How does a small helical protein hold on to a surface made of greasy side chains, exposed loop backbone and scattered charges? That is the problem posed by this site on a VOC family protein from Sphingomonadaceae, and the candidate is a 93-residue minibinder. Every structure and binding effect described here is a computed prediction, not a measurement.

The target sequence is: MRKLSWAMALAALCCTSPVVARGREPAPALRGQITFLYYKDLPAAARFYERLLGRAPDSTPDWVRLFPLTSTATIGLVNATGGALRPSGEKPVMVTMVVDGTGAIDRWYDRVRAQGIRIVEERKTTRIDARRSIHAFMFNDPEGYRIEILSWVRTPRG

The starting binder is: SREEEVFKIQNELHKKGIKLKELLEEAKKDKSLRAKQRREFEKIADEVEREVEKVKKNFTEEEAEKLLILFNLIADFIQSLVDEFEELVKASQ

Predicted complex (target, then binder):
């Protein structure tokens, strides 16, 4: 049975060759990260992220959108009608966007609520250890992908 | 721009992929369409490969990165249809 090899040729754009790795060697360095999420209604998802992030997506064809979150992290939205992956009712995926400090959390919280987005997990502080805690809240995007806005904070004494 | 010209090609290829998906659904009901399905897969695969080579030649590595990632999304979509087609053929034997 013949397998189409053109997908493998395109994947080679990641500048990798077959390499026989020995045991416990460190992985090669990563340069960045793109997470692709698949949507039944791409235009609606794109409007949500454009409003949420306060920016237009990068220029792309109409079946995909790219939203840089930082210089090295991007969230991509793909039209599921013409995509390799099919969204399901359950979305065991959460996108955590890290911000600096409770002030930033409060500004994001107010922004999210002002856009009419329902908060699914209220702001709370979760203890990690004696020195570090996480202050965060969560909401869903239009198709149920979970988003968390999170800041590291100092663990309160008591 | 040169980038926007590539986007137009990517839109056309994506639409052809959707038509391949539709043809595959018909081939589930009509075995005589399987040879056509295979030929159309091969035509699109060849076209994607040619367009990728053009981008590699005409753009710097940095300029090409987004374009080639997007062609890879098209390739993954088409490959998923090939995989489904091959399962259909196995199940009918």
């Amino acid at each position: 049975m013949r397998k189409l090899s053109w997908a493998m040729a395109l994947a080679a754009l990641c500048c990798t060759s077959p390499v026989v790795a020995r045991g416990r060697e460190p992985a090669p360095a990563l340069r960045g990260q793109i997470t692709f999420l698949y949507y039944k209604d791409l235009p609606a998802a794109a409007r949500f992220y454009e409003r949420l992030l306060g920016r237009a997506p990068d220029s792309t064809p109409d079946w995909v959108r790219l939203f840089p979150l930082t210089s090295t992290a991007t969230i991509g939205l793909v039209n599921a009608t013409g995509g390799a992956l099919r969204p399901s009712g359950e979305k065991p995926v959460m996108v955590t966007m890290v911000v600096d400090g409770t002030g930033a959390i409060d500004r994001w919280y107010d922004r999210v609520r002002a856009q009419g987005i329902r908060i699914v997990e209220e702001r709370k502080t979760t203890r990690i250890d004696a020195r570090r805690s996480i202050h965060a809240f969560m909401f869903n995007d239009p198709e149920g992908y979970r988003i968390e806005i999170l800041s590291w904070v100092r663990t309160p004494r008591g | 721009s040169r980038e926007e010209e590539v986007f137009k090609i990517q839109n056309e290829l994506h639409k052809k992929g959707i038509k391949l998906k539709e043809l595959l659904e018909e081939a589930k009901k009509d075995k005589s369409l399987r040879a056509k399905q295979r030929r159309e897969f091969e035509k699109i695969a060849d076209e994607v490969e040619r367009e990728v080579e053009k981008v590699k030649k005409n753009f710097t590595e940095e300029e090409a990165e987004k374009l080639l990632i997007l062609f890879n999304l098209i390739a993954d979509f088409i490959q998923s249809l090939v995989d489904e087609f091959e399962e259909l053929v196995k199940a009918s034997q």

The binder's first helix follows the target's loops at Ser59 to Trp63 and Thr81 to Gly82. Its second meets the target's N-terminal segment, and its third crosses a hydrophobic patch formed by the target's Phe36, Trp63 and Val64. Substitutions are always in the binder, and each trial is compared with the parent sequence, the best design so far.

Does the E42D, N72L, F77Y variant weaken or strengthen association with the target? It is predicted to weaken it greatly, and no reliable bound structure emerges. In the parent, Glu42 and Asn72 only graze the target, while Phe77 lies against its Gly82 and Gly83. Glycines leave backbone exposed for a flat ring to cover, and an added hydroxyl may disturb that fit, though any of the three substitutions could be responsible.

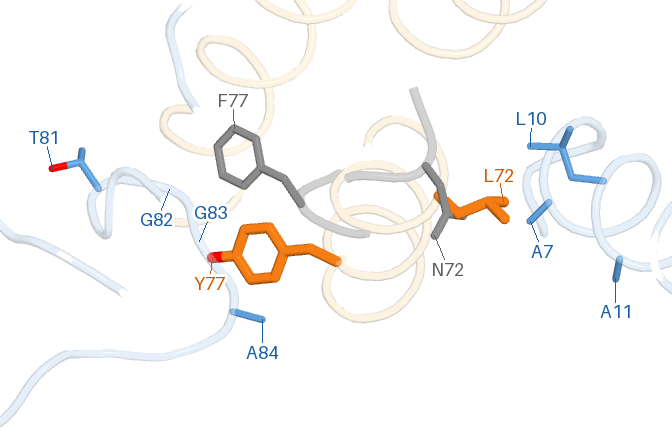
F77Y and N72L near the target's Ala7, Leu10, Gly82 and Gly83, with old side chains gray, new ones orange and target residues blue. Only one of the repeated predictions is pictured each time, with dashes for its possible hydrogen bonds; the description keeps to bonds found in a majority of the models.

What do A45F and I69V do to target engagement? They probably weaken it. Val69 keeps the contact with the target's Phe36, but the bulky Phe45 trades the target's Trp6 for Arg2. New salt bridges form, yet the binder's Asn11 loses its hold on the target's Pro61 and Asp62, which may cost more.

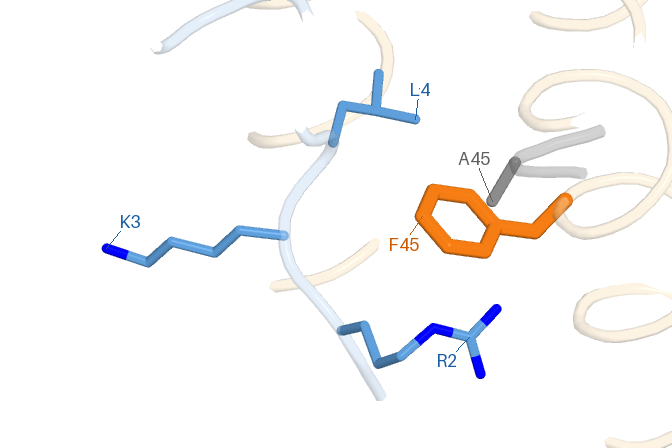
A45F by the target's Arg2, Lys3 and Leu4, with the old binder laid onto the new pose.

Is the A45S, F77H variant a better binder than the parent sequence? No, it is predicted to be far worse, with no trustworthy placement on the target. Both substitutions add polarity at nonpolar contacts, Ala45 against the target's Leu4 and Trp6, and Phe77 against its glycine pair. Burying polar groups without partners is a plausible cost.

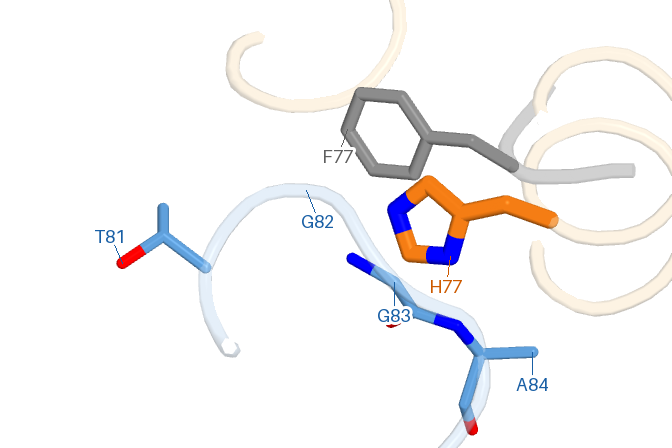
F77H beside the target's Gly82, Gly83 and Ala84.

What's the verdict on A75M with F77Y? Strongly unfavourable in the prediction. Met75 still touches the target's Trp6 but swaps Ala7 for Leu4, and Tyr77 covers the glycines plus Ala84. Meanwhile, the binder's His14 and Lys21 lose their hydrogen bonds to the backbone of that same loop, suggesting that the larger side chains unsettle the fit.

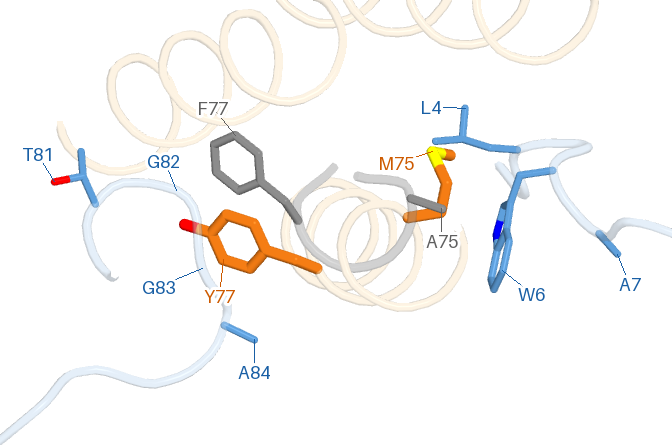
F77Y and A75M with the target's Leu4, Trp6, Ala7 and Thr81 to Ala84.

Do F71I and L73W loosen or tighten the association? They are expected to loosen it severely, leaving no dependable complex. Phe71 has no stable target contact in the parent, whereas Leu73 sits against the target's Phe36 and Trp63. Tryptophan may be too large there, although losing Phe71 could also disturb the binder's own packing.

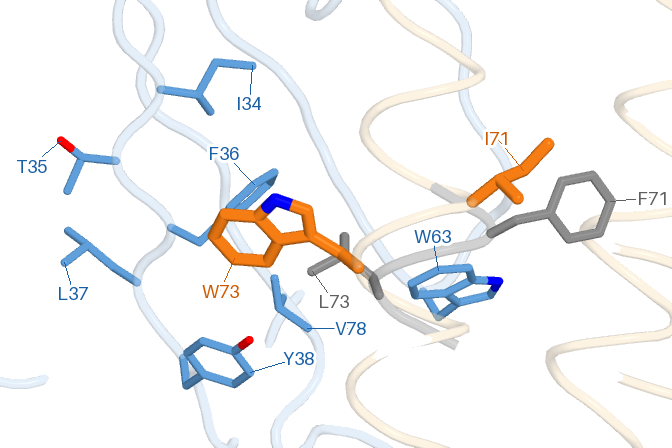
L73W and F71I near the target's Phe36, Tyr38 and Trp63, with the variant laid onto the parent's pose.

How does engagement respond to E65R, L73M and E86R? It probably becomes much weaker. Reversing the charge of Glu65 removes its salt bridge to the target's Arg31, and Arg86 only brushes the target's Met1, where Glu86 had rested. Met73 keeps leucine's partners and adds the target's Val78, so the lost charge pair is the more obvious suspect.

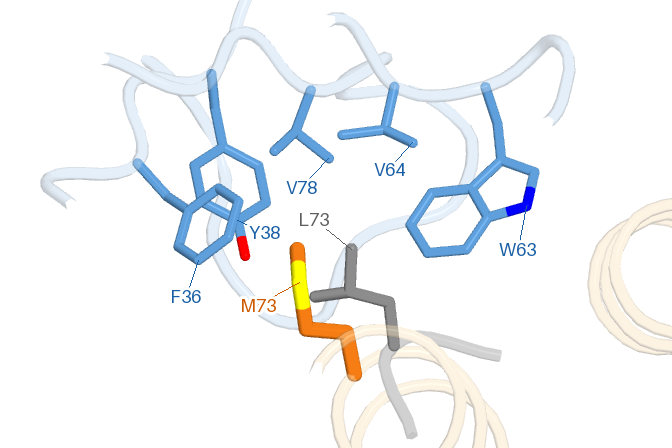
L73M among the target's Phe36, Trp63 and Val78.

Does the L70V, Q79H variant outdo the parent sequence? No, its predicted binding is worse. Leu70 nestles against the target's Thr60, Pro61 and Val64, and the shorter valine gives up Thr60 while picking up Trp63. The binder's Asn11 and Lys66 also lose hydrogen bonds to this loop's backbone, while position 79 is marginal either way. Valine may fill the space too poorly to keep the loop seated.

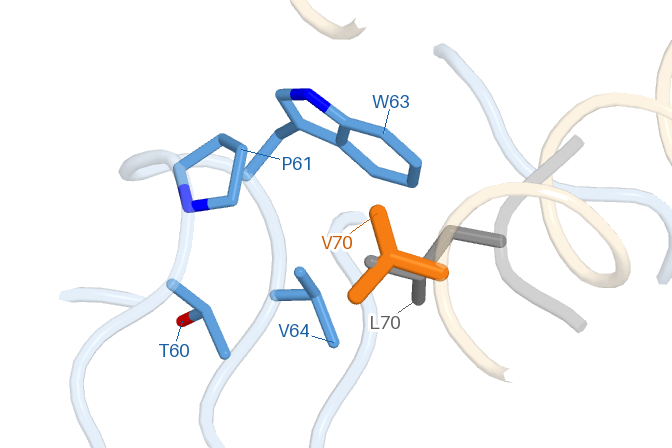
L70V against the target's Thr60, Pro61, Trp63 and Val64.

What should we make of K56E, L70F and N72Q? They are favourable: modelled binding improves, and this variant becomes the parent sequence. Phe70 keeps all of leucine's partners and extends to the target's Leu66, which the binder's Lys66 lets go. The binder's Asn11 also gains a hydrogen bond to the target's Asp62. Glu56 and Gln72 make little or no contact, so better filling by the ring is the likeliest explanation, though it is not tested alone.

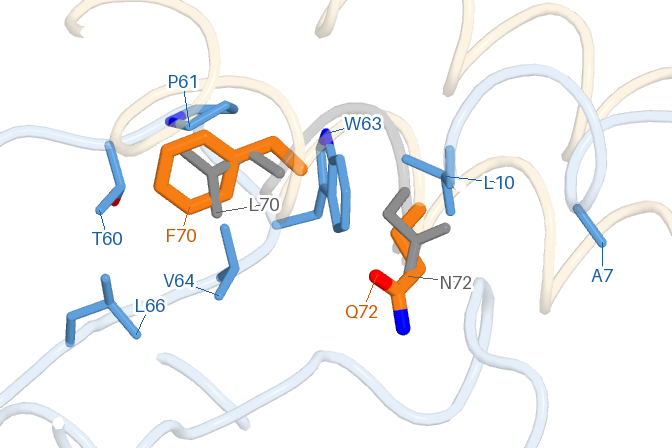
L70F and N72Q with the target's Ala7, Leu10, Thr60, Pro61, Val64 and Leu66.

Do F7L, R38E and L68E weaken or strengthen the association? They weaken it sharply in the model. Leu7 keeps the target's Thr60 and Pro61 but loses Ser59, and Glu38 adds a hydrogen bond to the backbone of the target's Met1. Glu68 abandons the target's Leu10, replacing a hydrophobic contact with a charge, which may account for part of the loss.

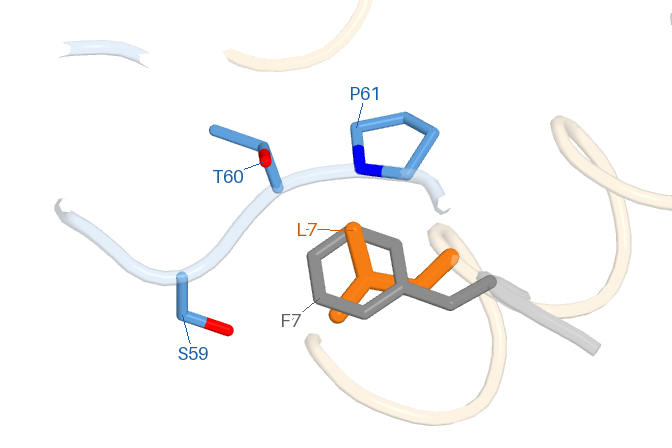
F7L beside the target's Ser59, Thr60 and Pro61.

What follows for engagement from D46S, L73Y and E86D? Probably a steep decline. Ser46 forfeits the salt bridge to the target's Arg2, while Asp86 stays by the target's Met1. Tyr73 hydrogen bonds to the target's Tyr38 and Gly82 backbone but leaves Phe36 and Val64. The new polar bonds apparently fail to repay the lost packing and charge pairing.

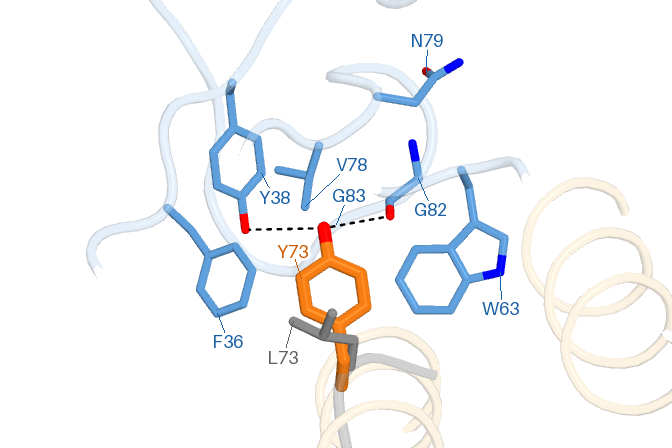
L73Y among the target's Phe36, Tyr38, Trp63, Val78 and Gly82.

Is the R38L, E42V, F70V variant an improvement? No, it is predicted to bind far less well. Leu38 leaves the target's Met1, which Val42 still touches. Val70 loses the target's Thr60, Val64 and Leu66, and the binder's Asn11 loses its hydrogen bonds to Asp62. This echoes the earlier valine trial and suggests that position 70 helps seat the whole loop.

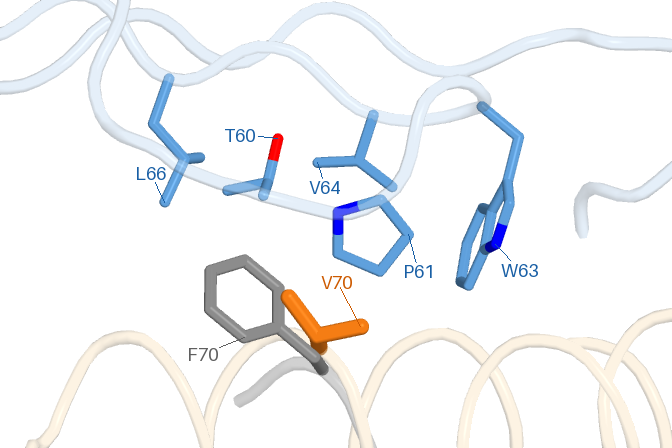
F70V with the target's Thr60, Pro61, Trp63, Val64 and Leu66.

How do L68M, I74S and D76S fare? They are neutral, with predicted binding about unchanged, so the parent sequence stays. Met68 drops the target's Leu10, Ser74 retains only a trace of isoleucine's contact with Trp63, and position 76 still skims Ala84. These contacts may be dispensable, or offset by new hydrogen bonds from the binder's Gln10 and Lys66.

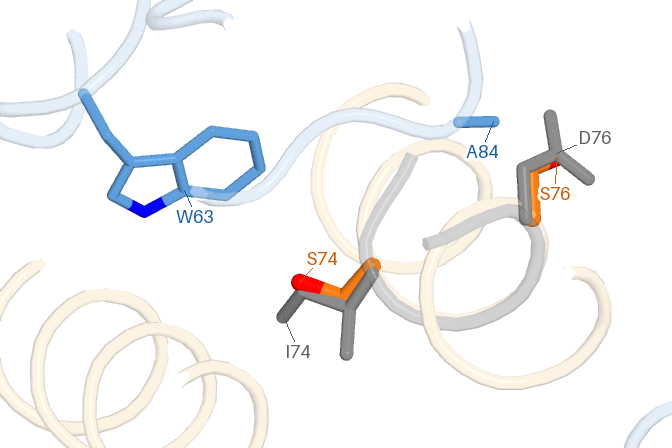
I74S and D76S near the target's Trp63 and Ala84.

Is association stronger or weaker with R38K, L73F and Q79R? Weaker, according to the prediction. Lys38 loses the target's Met1, and Arg79 remains peripheral. Phe73 keeps the target's Phe36 and Trp63 and reaches Tyr38, Val78 and Gly83, but it loses Val64 and the binder shifts on the target. Touching more residues need not mean fitting better.

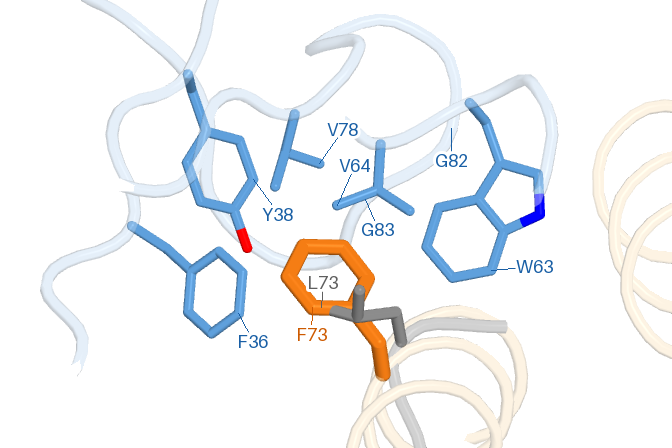
L73F among the target's Phe36, Tyr38, Trp63, Val64 and Val78.

What is the consequence of E42F and L73E for engagement? Probably a drastic loss, with no credible bound arrangement. Glu42 had touched the target's Met1, and Leu73 its Phe36, Trp63 and Val64. A carboxylate would be costly to bury among those last three, although Phe42 may contribute too.

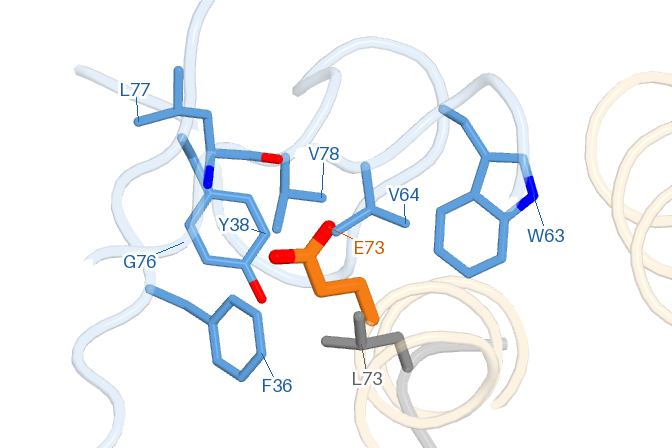
L73E near the target's Phe36, Trp63 and Val64, with the variant laid onto the parent's pose.

Does the I69A, F70I, S80P variant beat the parent sequence? No, its computed binding is much worse. Ala69 no longer reaches the target's Phe36, and Ile70 exchanges the target's Leu66 for Trp63, while the binder's Asn11 again parts from Asp62. Pro80 loses the target's Ala84 and could kink the helix, so there are several plausible causes.

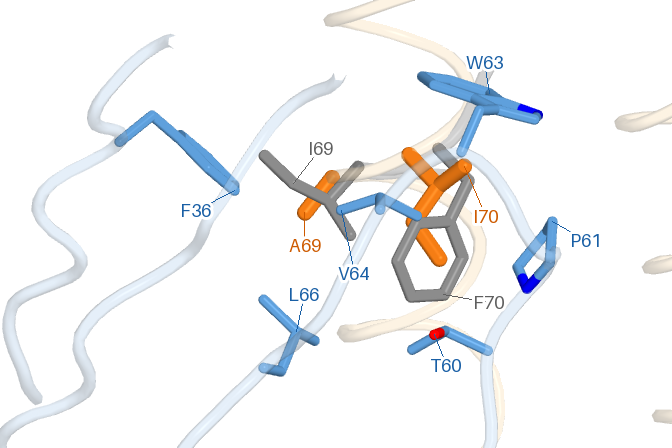
F70I and I69A with the target's Phe36, Thr60, Pro61, Trp63, Val64 and Leu66.

What's the verdict on E42F, V52I and L73A? Very unfavourable, as the model finds no convincing complex. In the parent, Glu42 meets the target's Met1 and Val52 its Trp6. Alanine at 73 would probably leave a gap against the hydrophobic patch, but this variant shares E42F with the Glu73 one, so neither loss can be pinned on position 73 alone.

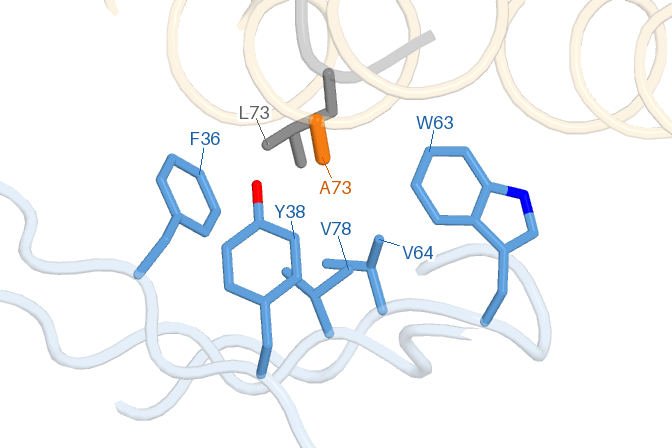
L73A facing the target's Phe36, Trp63 and Val64.

Do F7L and Q37F weaken or strengthen the association? They are predicted to strengthen it, and both are kept. Leu7 here retains all of phenylalanine's partners, the target's Ser59, Thr60 and Pro61. Phe37 meets the target's Met1, where glutamine had no lasting contact, and the binder's Phe41 gains the target's Arg2. The added nonpolar contact may explain the gain, and the earlier F7L variant probably suffered from its accompanying substitutions.

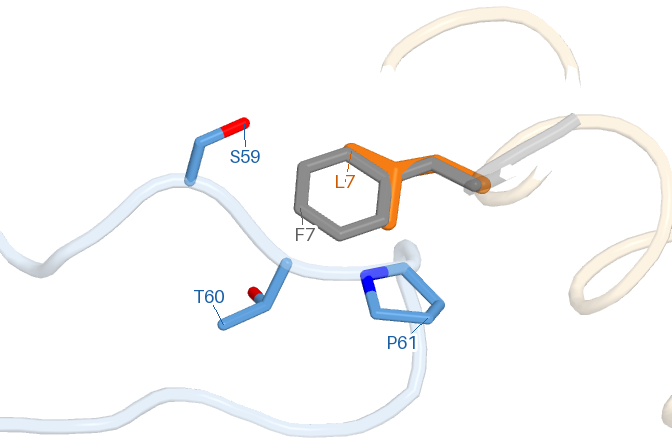
F7L against the target's Ser59, Thr60 and Pro61.

That variant is the best overall. It carries F7L, Q37F, K56E, L70F and N72Q, has a confidently modelled interface, and is predicted to bind far better than the starting design.

Its sequence is: SREEEVLKIQNELHKKGIKLKELLEEAKKDKSLRAKFRREFEKIADEVEREVEKVEKNFTEEEAEKLLIFFQLIADFIQSLVDEFEELVKASQ

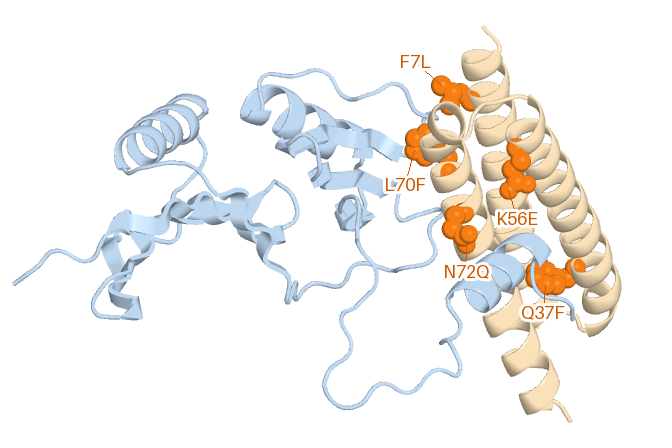
The final complex, with the target pale blue, the binder pale orange and the side chains that differ from the start as orange spheres.

So what does this target want? With the caveat that every trial combines substitutions, the predictions favor a closely fitted hydrophobic face on the binder's third helix. That means Ile69 against the target's Phe36, Phe70 spanning its Thr60, Pro61, Val64 and Leu66, Leu73 against its Phe36, Trp63 and Val64, and Phe77 over its glycine pair. Around this core, they favor hydrogen bonds from the binder's Asn11, His14 and Lys21 to the target's loops, and acidic residues at 46 and 65 for the target's Arg2 and Arg31. A ring at 37 appears to suit the target's Met1, and leucine suffices at 7.

The predictions argue against valine or isoleucine at 70, polar rings at 77, and replacing Leu73, since every variant that does so fares worse, whether the newcomer is larger, smaller or charged. Extra contacts look like a poor trade when they come at the expense of this core or the loop hydrogen bonds beside it.